# Side-chain substitutions in a minibinder against a NadR/Ttd14 AAA domain-containing protein

The starting design was a 70-residue minibinder that laid its first and fourth helices against a mostly helical patch of its target, a NadR/Ttd14 AAA domain-containing protein. Every structure and outcome here was computed, and none was confirmed by experiment.

The target sequence: MKVINLCAGPGAGKSTTAAGLFNIMKLKGFNCELVTEFAKDLTWEGRMNTLSNQLYILAKQEARLARLEGKVDYVVTDSPLLLGLVYVNERFRKAWFHNAVRGAFDLYDNVLFLLERTKPYQPVGRNQTAQEAVLLDHFIADMLKAEGHPFTRIVADESASRTIYQHVFGEPAE

The starting design: SARRRKNAATLSRAVDILEEELGLKPSVVAQLKKKARQGSLGGVLDVIEANGLPDAIYQFVLLYFVAMSQ

Folding the sequences together gives this model.
Amino acid sequence: MKVINLCAGPGAGKSTTAAGLFNIMKLKGFNCELVTEFAKDLTWEGRMNTLSNQLYILAKQEARLARLEGKVDYVVTDSPLLLGLVYVNERFRKAWFHNAVRGAFDLYDNVLFLLERTKPYQPVGRNQTAQEAVLLDHFIADMLKAEGHPFTRIVADESASRTIYQHVFGEPAE
Amino acid sequence: SARRRKNAATLSRAVDILEEELGLKPSVVAQLKKKARQGSLGGVLDVIEANGLPDAIYQFVLLYFVAMSQ
């Protein structure tokens, strides 16, 4: 099972791009699934105490991949397990947890893409959240390099899903 | 030592990102770079707090250092 991972900071369009790639692959008859973020489910359910248990979140996110192993040929995800190295609360800022994240990621045959935002999404007025998103973009890029994982940079525009398809399969999406 | 040089390189990279993306006063950047070259995480974090920078900046430097120094 090949896992196609889309890495980006918040607001860079990774969920939209993941959905677009999944749609292309389904229309072409691939046996594939879309894996979304488990932690977002907890946010919608108002389970904020459980959101602080990053070992539980890692296990639940990994389980979303594990249940598909041997059943599908491809996974598209906007929630790469490896991003567990980026937002770690004080309780889990430990080598054993970082190694658990790496170990879980390494169970799969991964392809990595880093989406680069073309223009900042600007609601009416800018705030600290936009600055934090840009700092996080640099952090993700540097983490991928430091981990020694090959990755491809993709401009997060309207063609991003087609470009990723062409990189993975060596043929035009159309 | 090799560890101290790695820590200084990691902190210097984190500070370079802050300089690139934030409109920090030149005096604040100079203080951050000085502490980063010394390999002092605590020193960099102290400068962030002393200058009233947002907690998100503090957390970025801390998390970056923890992730990149392993």

Much of the site lay along a helical stretch of the target from Q128 to A146. The binder's first helix ran beside the target's Q131, V134, L135, H138 and D142. Its fourth helix covered the target's L135, F139 and M143 and also reached R93, in a target loop. Each design was made from the running best and compared with it, beginning with this one.

## Q38E

The binder's Q38, on the second helix, had no consistent contact with the target. So here was the deal with the Q38E design: it was predicted to bind about the same.

The glutamate found no partner either, probably because it lay away from the interface. The binder's L62 lost touch with the target's R93, at no apparent cost. The starting design remained the running best.

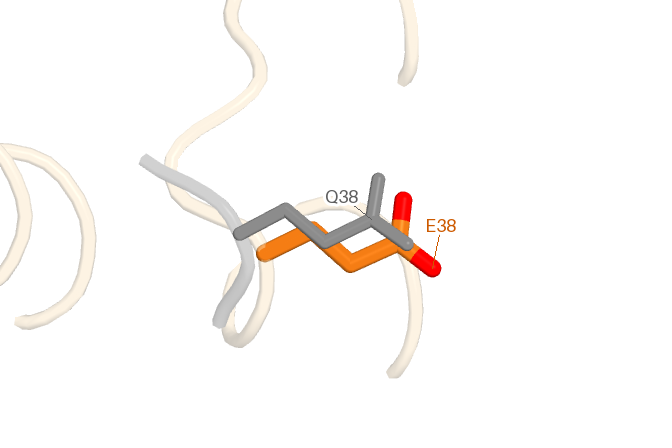
Q38E, with the old side chain gray and the new one orange; target residues, blue in the close-ups, are too distant to be drawn here. In every panel, a dashed line is a polar contact in that particular model; a bond that most other predictions lack is treated as absent in the text.

## Q59S

On the fourth helix, the binder's Q59 only grazed the target's R93. For this binder, Q59S was predicted to hinder binding.

The design could not be placed reliably on the target and was set aside. Serine may have been too short to reach the arginine, though so faint a contact hardly explained the loss.

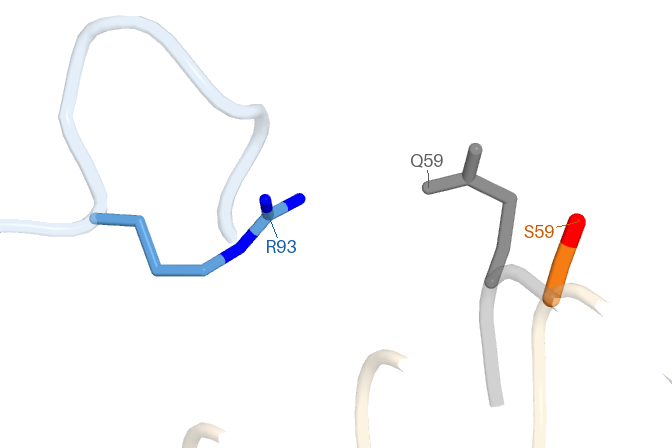
Q59S beside the target's R93.

## E21K

E21K reversed the charge of a first-helix glutamate that lay against the target's V134, L135 and H138 and hydrogen-bonded to that histidine. Modelled in complex with the target, the design was seemingly a weaker binder.

No dependable arrangement emerged. Lysine cannot accept a hydrogen bond as glutamate can, which may have cost the link to the histidine. The glutamate stayed.

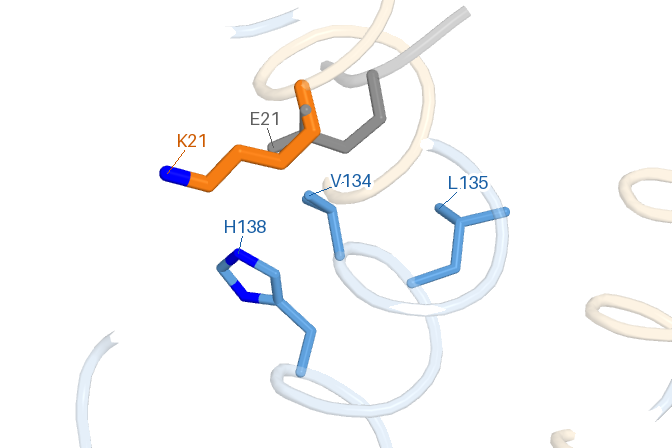
E21K with the target's V134, L135 and H138.

## Y64L

The binder's Y64, on the fourth helix, rested on the target's F139 and D142 and hydrogen-bonded to the aspartate. When Y64L was assessed, the computed verdict was detrimental.

Its position on the target was uncertain. Leucine kept the hydrophobic character but gave up both ring and hydroxyl, and either could have mattered. It was not kept.

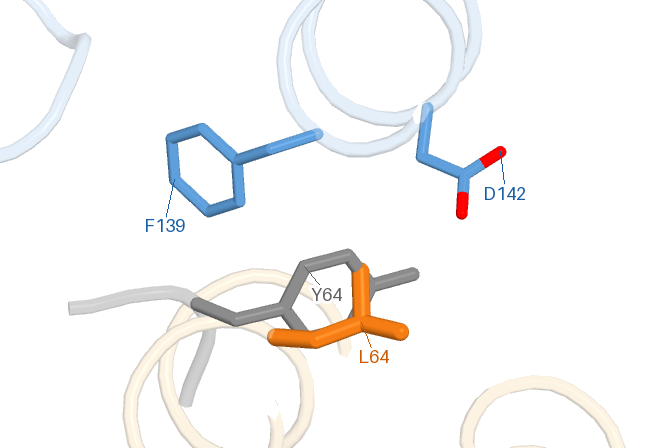
Y64L with the target's F139 and D142.

## I17N

In the first helix, the binder's I17 leaned on the target's H138. After I17N, the binder was expected to bind more loosely.

The model offered no trustworthy contacts to inspect. Asparagine is similar in size but polar, and it favors helices less, so either the packing or the helix itself may have suffered. The running best was unchanged.

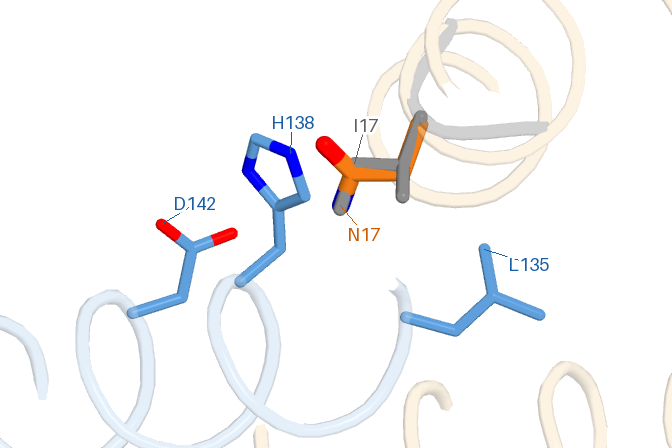
I17N, overlaid on the earlier design's pose, with the target's L135, H138 and D142.

## L62E

L62E put a negative charge on the fourth helix, where leucine had touched the target's R93. The story with this design was that it bound worse in the prediction.

It settled into no reliable position, so there was no evidence of a salt bridge. Perhaps leucine's nonpolar contact with the arginine was worth more than an opposite charge nearby. The leucine was retained.

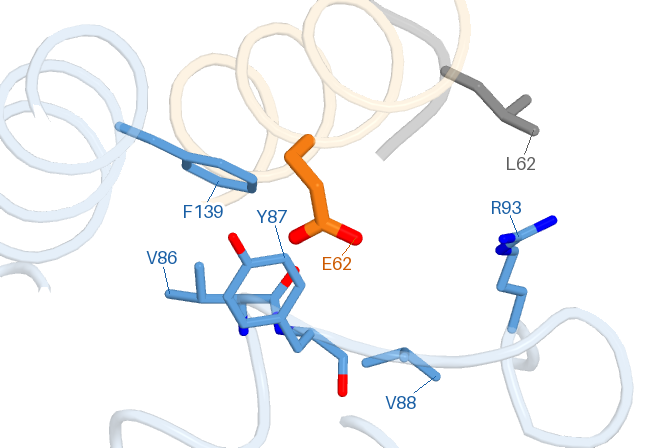
L62E, overlaid on the earlier design's pose, with the target's V86, Y87, V88, R93 and F139.

## Y64S

Y64S put a small polar residue in place of the binder tyrosine that met the target's F139 and D142. For this binder, the substitution hindered predicted binding.

The docking was uncertain, and the design was dropped. Serine's hydroxyl sits much closer to the backbone than tyrosine's. Together with Y64L, this suggested that neither hydrophobic bulk nor a short hydroxyl-bearing side chain was enough alone.

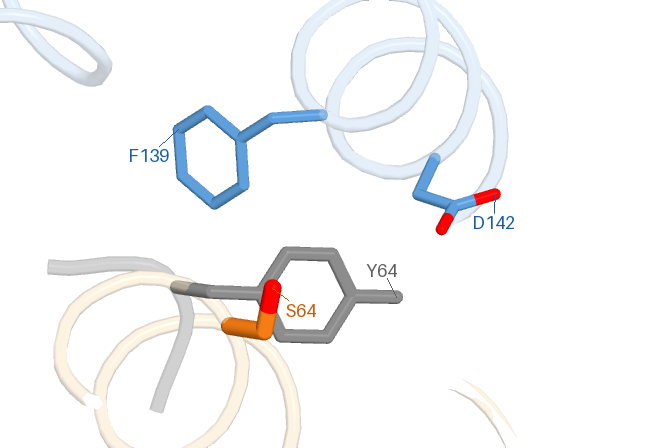
Y64S with the target's F139 and D142.

## E21Q

E21Q kept the shape of the binder glutamate beside the target's V134, L135 and H138, but removed its charge. The modelled design appeared to be a weaker binder.

Its contacts could not be read with confidence. Since neutral and positive replacements had both fallen short, the negative charge probably mattered, and the binder kept E21.

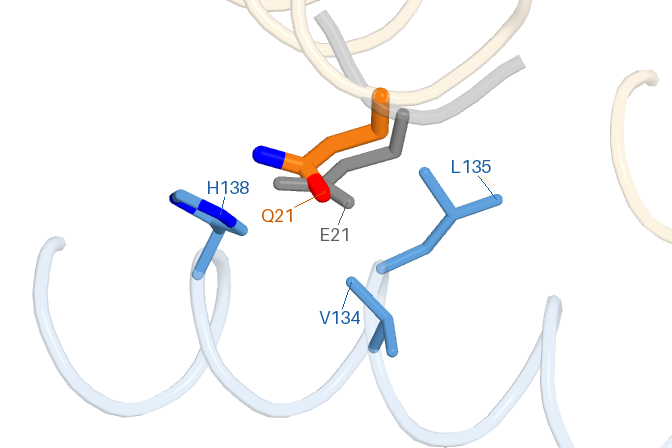
E21Q with the target's V134, L135 and H138.

## R13K

The binder's R13, on the first helix, formed a salt bridge with the target's D142. The predicted verdict on R13K was unfavorable.

No clear binding geometry came out. Lysine preserved the charge, so arginine's longer reach and broad hydrogen-bonding tip may have been what counted. The starting design was still the running best.

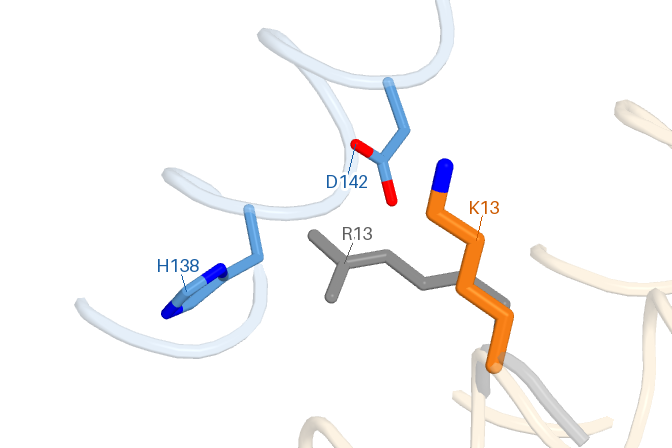
R13K with the target's H138 and D142.

## A56F

Near the start of the fourth helix, the binder's small A56 touched the target's E132. After A56F, the binder was predicted to bind far more tightly.

The ring spread across the target's Q128, Q131, E132 and L135, probably filling space that alanine had left empty. Even polar side chains have carbon stems on which a ring can rest. Elsewhere, the binder's L24 and L63 picked up the target's V124 and Y87, respectively, while its E21, L62 and L63 let go of the target's L135, R93 and F139. This design became the running best.

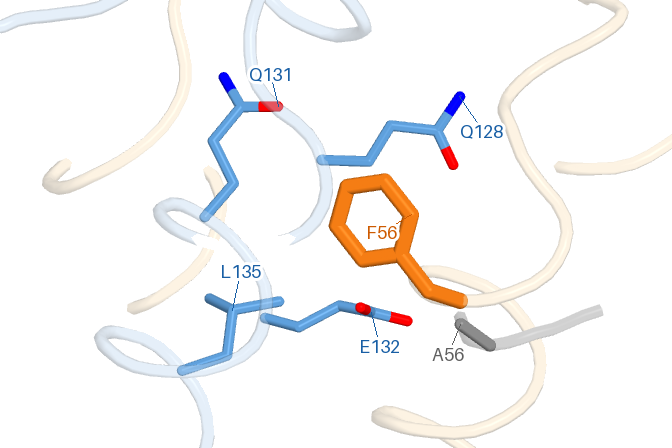
A56F with the target's Q128, Q131, E132 and L135.

## F60L

One turn along that helix, the binder's F60 sat on the target's L135 and F139. Here was the deal with F60L: it was predicted to bind far worse.

Leucine kept those partners and added the target's E132 and L136, while the binder's E21 regained the target's L135. The contacts alone did not explain the drop; perhaps a flat ring fitted more snugly than a branched chain. The phenylalanine stayed.

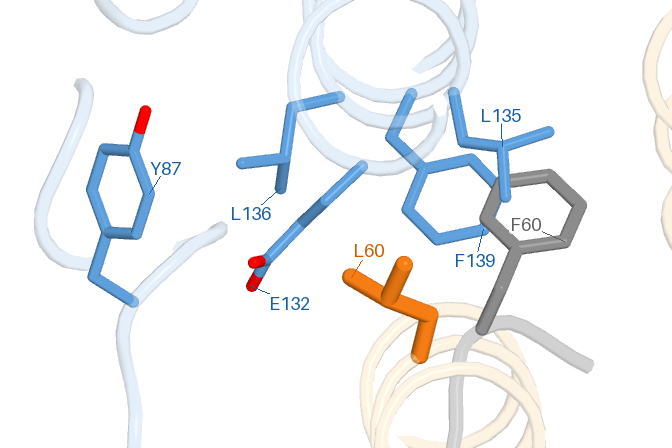
F60L with the target's Y87, E132, L135, L136 and F139.

## A67L

Toward the end of the fourth helix, the binder's A67 touched the target's F139. For this binder, A67L was computed to help binding.

Leucine reached the target's L85, H98 and M143 as well as F139, plausibly filling a largely hydrophobic hollow. The binder's L63 regained the target's R93 and F139, its M68 shifted from the target's F139 to A146, and its L24 left the target's V124. A67L joined A56F in the running best.

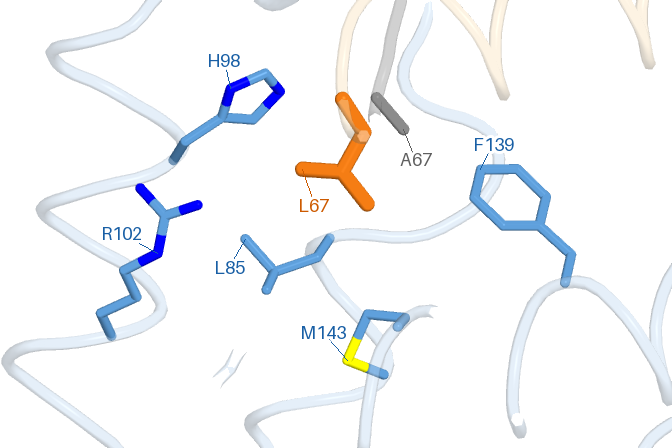
A67L with the target's L85, H98, R102, F139 and M143.

## E21Q revisited

E21Q was next made in the new running best, where the binder's glutamate lay against the target's V134 and H138 and hydrogen-bonded to the latter. Modelled with the target, this design seemed the weaker binder.

Glutamine kept the same contacts, hydrogen bond included. That pointed again to charge, which might have strengthened the bond or attracted nearby positive groups. The substitution was left behind.

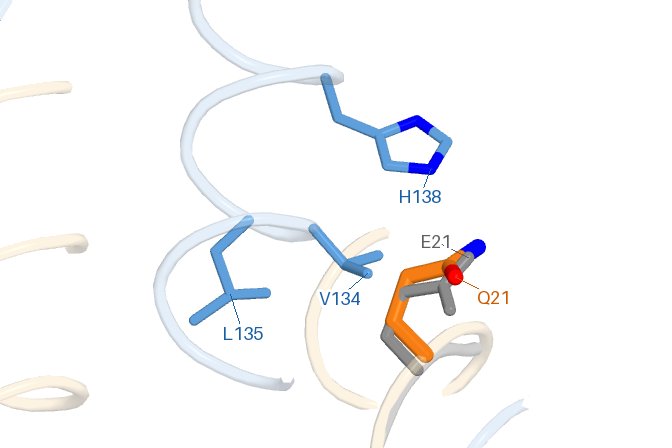
E21Q in the later design, with the target's V134, L135 and H138.

## F56L

F56L removed the binder ring that covered the target's Q128, Q131, E132 and L135. The computed verdict was strongly detrimental.

The design no longer had a convincing placement. With alanine and leucine both well behind phenylalanine, this surface seemed to need a broad aromatic side chain. The running best kept F56.

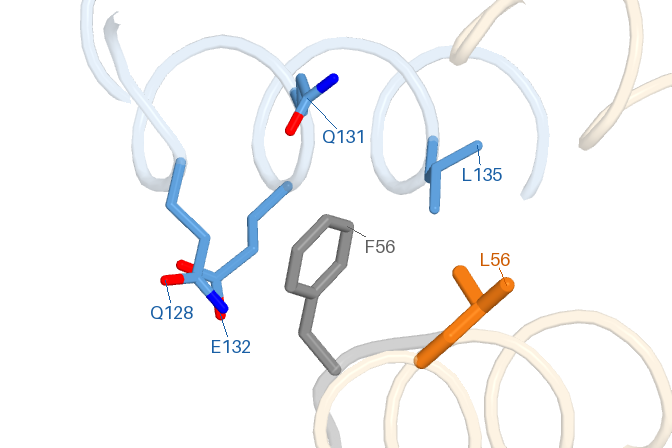
F56L, overlaid on the earlier design's pose, with the target's Q128, Q131, E132 and L135.

## L63N

Midway along the fourth helix, the binder's L63 lay against the target's Y87, R93 and F139. After L63N, the binder was expected to hold on far more tightly.

Asparagine gave up the target's Y87, stayed against R93 and F139, and hydrogen-bonded to the arginine. Its amide probably suited that charged neighbor better than leucine had. The binder's L62 also returned to the target's R93, and its E21 gained a salt bridge and a backbone hydrogen bond with the target's R126, so some of the benefit may have been indirect. L63N was carried into the running best.

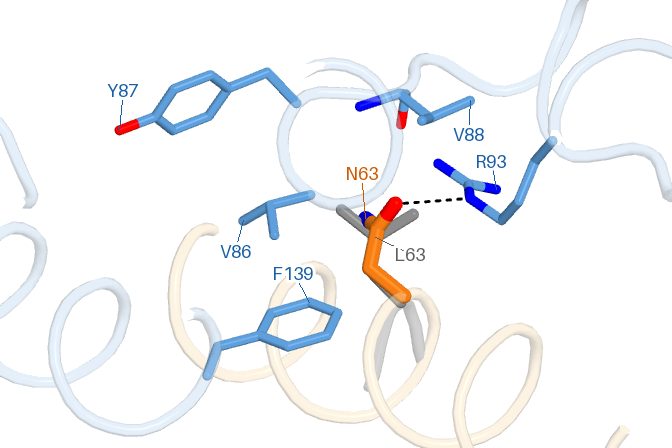
L63N with the target's V86, Y87, V88, R93 and F139.

## F56W

F56W enlarged the binder ring lying on the target's Q128, Q131, E132 and L135. The upshot for this design was about the same predicted binding.

Tryptophan covered the same residues. The binder's I17 and E21 gained contact with the target's L135, while its P54 lost the target's Q128. Phenylalanine apparently supplied enough aromatic surface already, and it was retained.

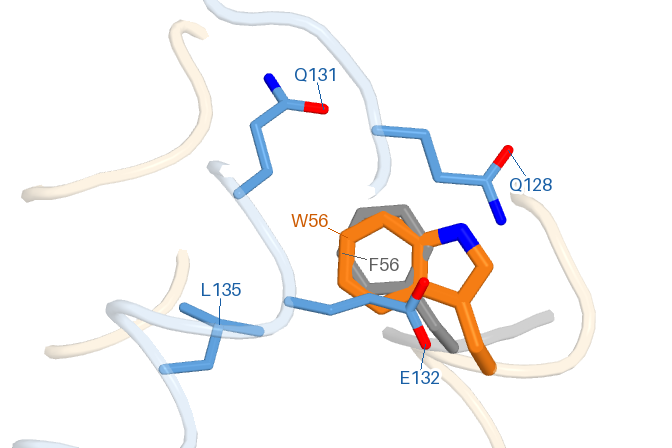
F56W with the target's Q128, Q131, E132 and L135.

## N63D

The binder's N63 hydrogen-bonded to the target's R93 and rested against both it and F139. For this binder, N63D was roughly neutral in the prediction.

Aspartate formed a salt bridge with the arginine and still touched the target's F139, though the binder's M68 no longer did. The added attraction may have been offset by the cost of stripping water from a charge. The running best stayed as it was.

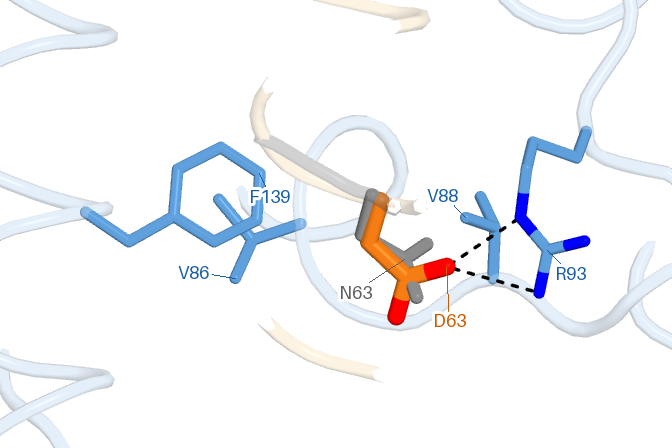
N63D with the target's V86, V88, R93 and F139.

## The substitutions taken together

The best design overall carried A56F, L63N and A67L. It was predicted to bind far better than the start, with a confidently modelled interface that also included hydrogen bonds from the binder's Q59 to the target's R93 and from its Q70 to the target's H98 and R102.

Its sequence: SARRRKNAATLSRAVDILEEELGLKPSVVAQLKKKARQGSLGGVLDVIEANGLPDFIYQFVLNYFVLMSQ

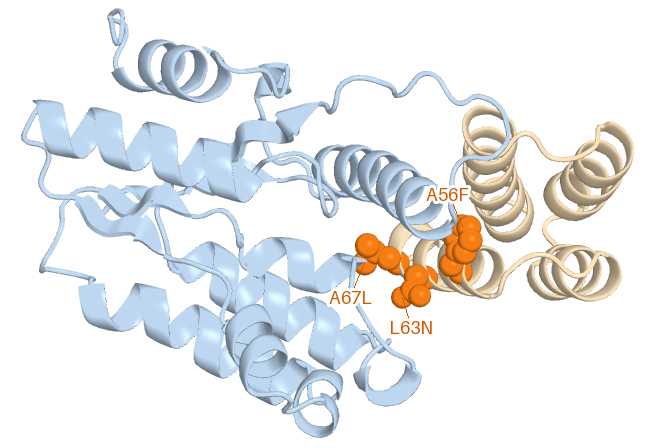
The whole final complex, with the target pale blue, the binder pale orange and the side chains that differ from the start as orange spheres.

So what did this target want from a binder? Along the binder's fourth helix, the predictions favored large side chains facing the target's helix: phenylalanine or tryptophan at 56, phenylalanine at 60, tyrosine at 64, and leucine over alanine at 67. Facing the target's R93, they favored asparagine or aspartate at binder position 63, with glutamine kept at 59 and leucine at 62. On the first helix, they favored arginine at 13 for the target's D142, isoleucine at 17 for its H138, and glutamate at 21 for its H138 and R126.

The predictions argued against trading the binder's interface rings for leucine, shrinking 59 or 64 to serine, putting asparagine at 17, removing the negative charge at 21, or even using lysine at 13. Nor did they reward every acid near the target's R93: aspartate was tolerated at binder position 63, but glutamate next door at 62 was one to avoid.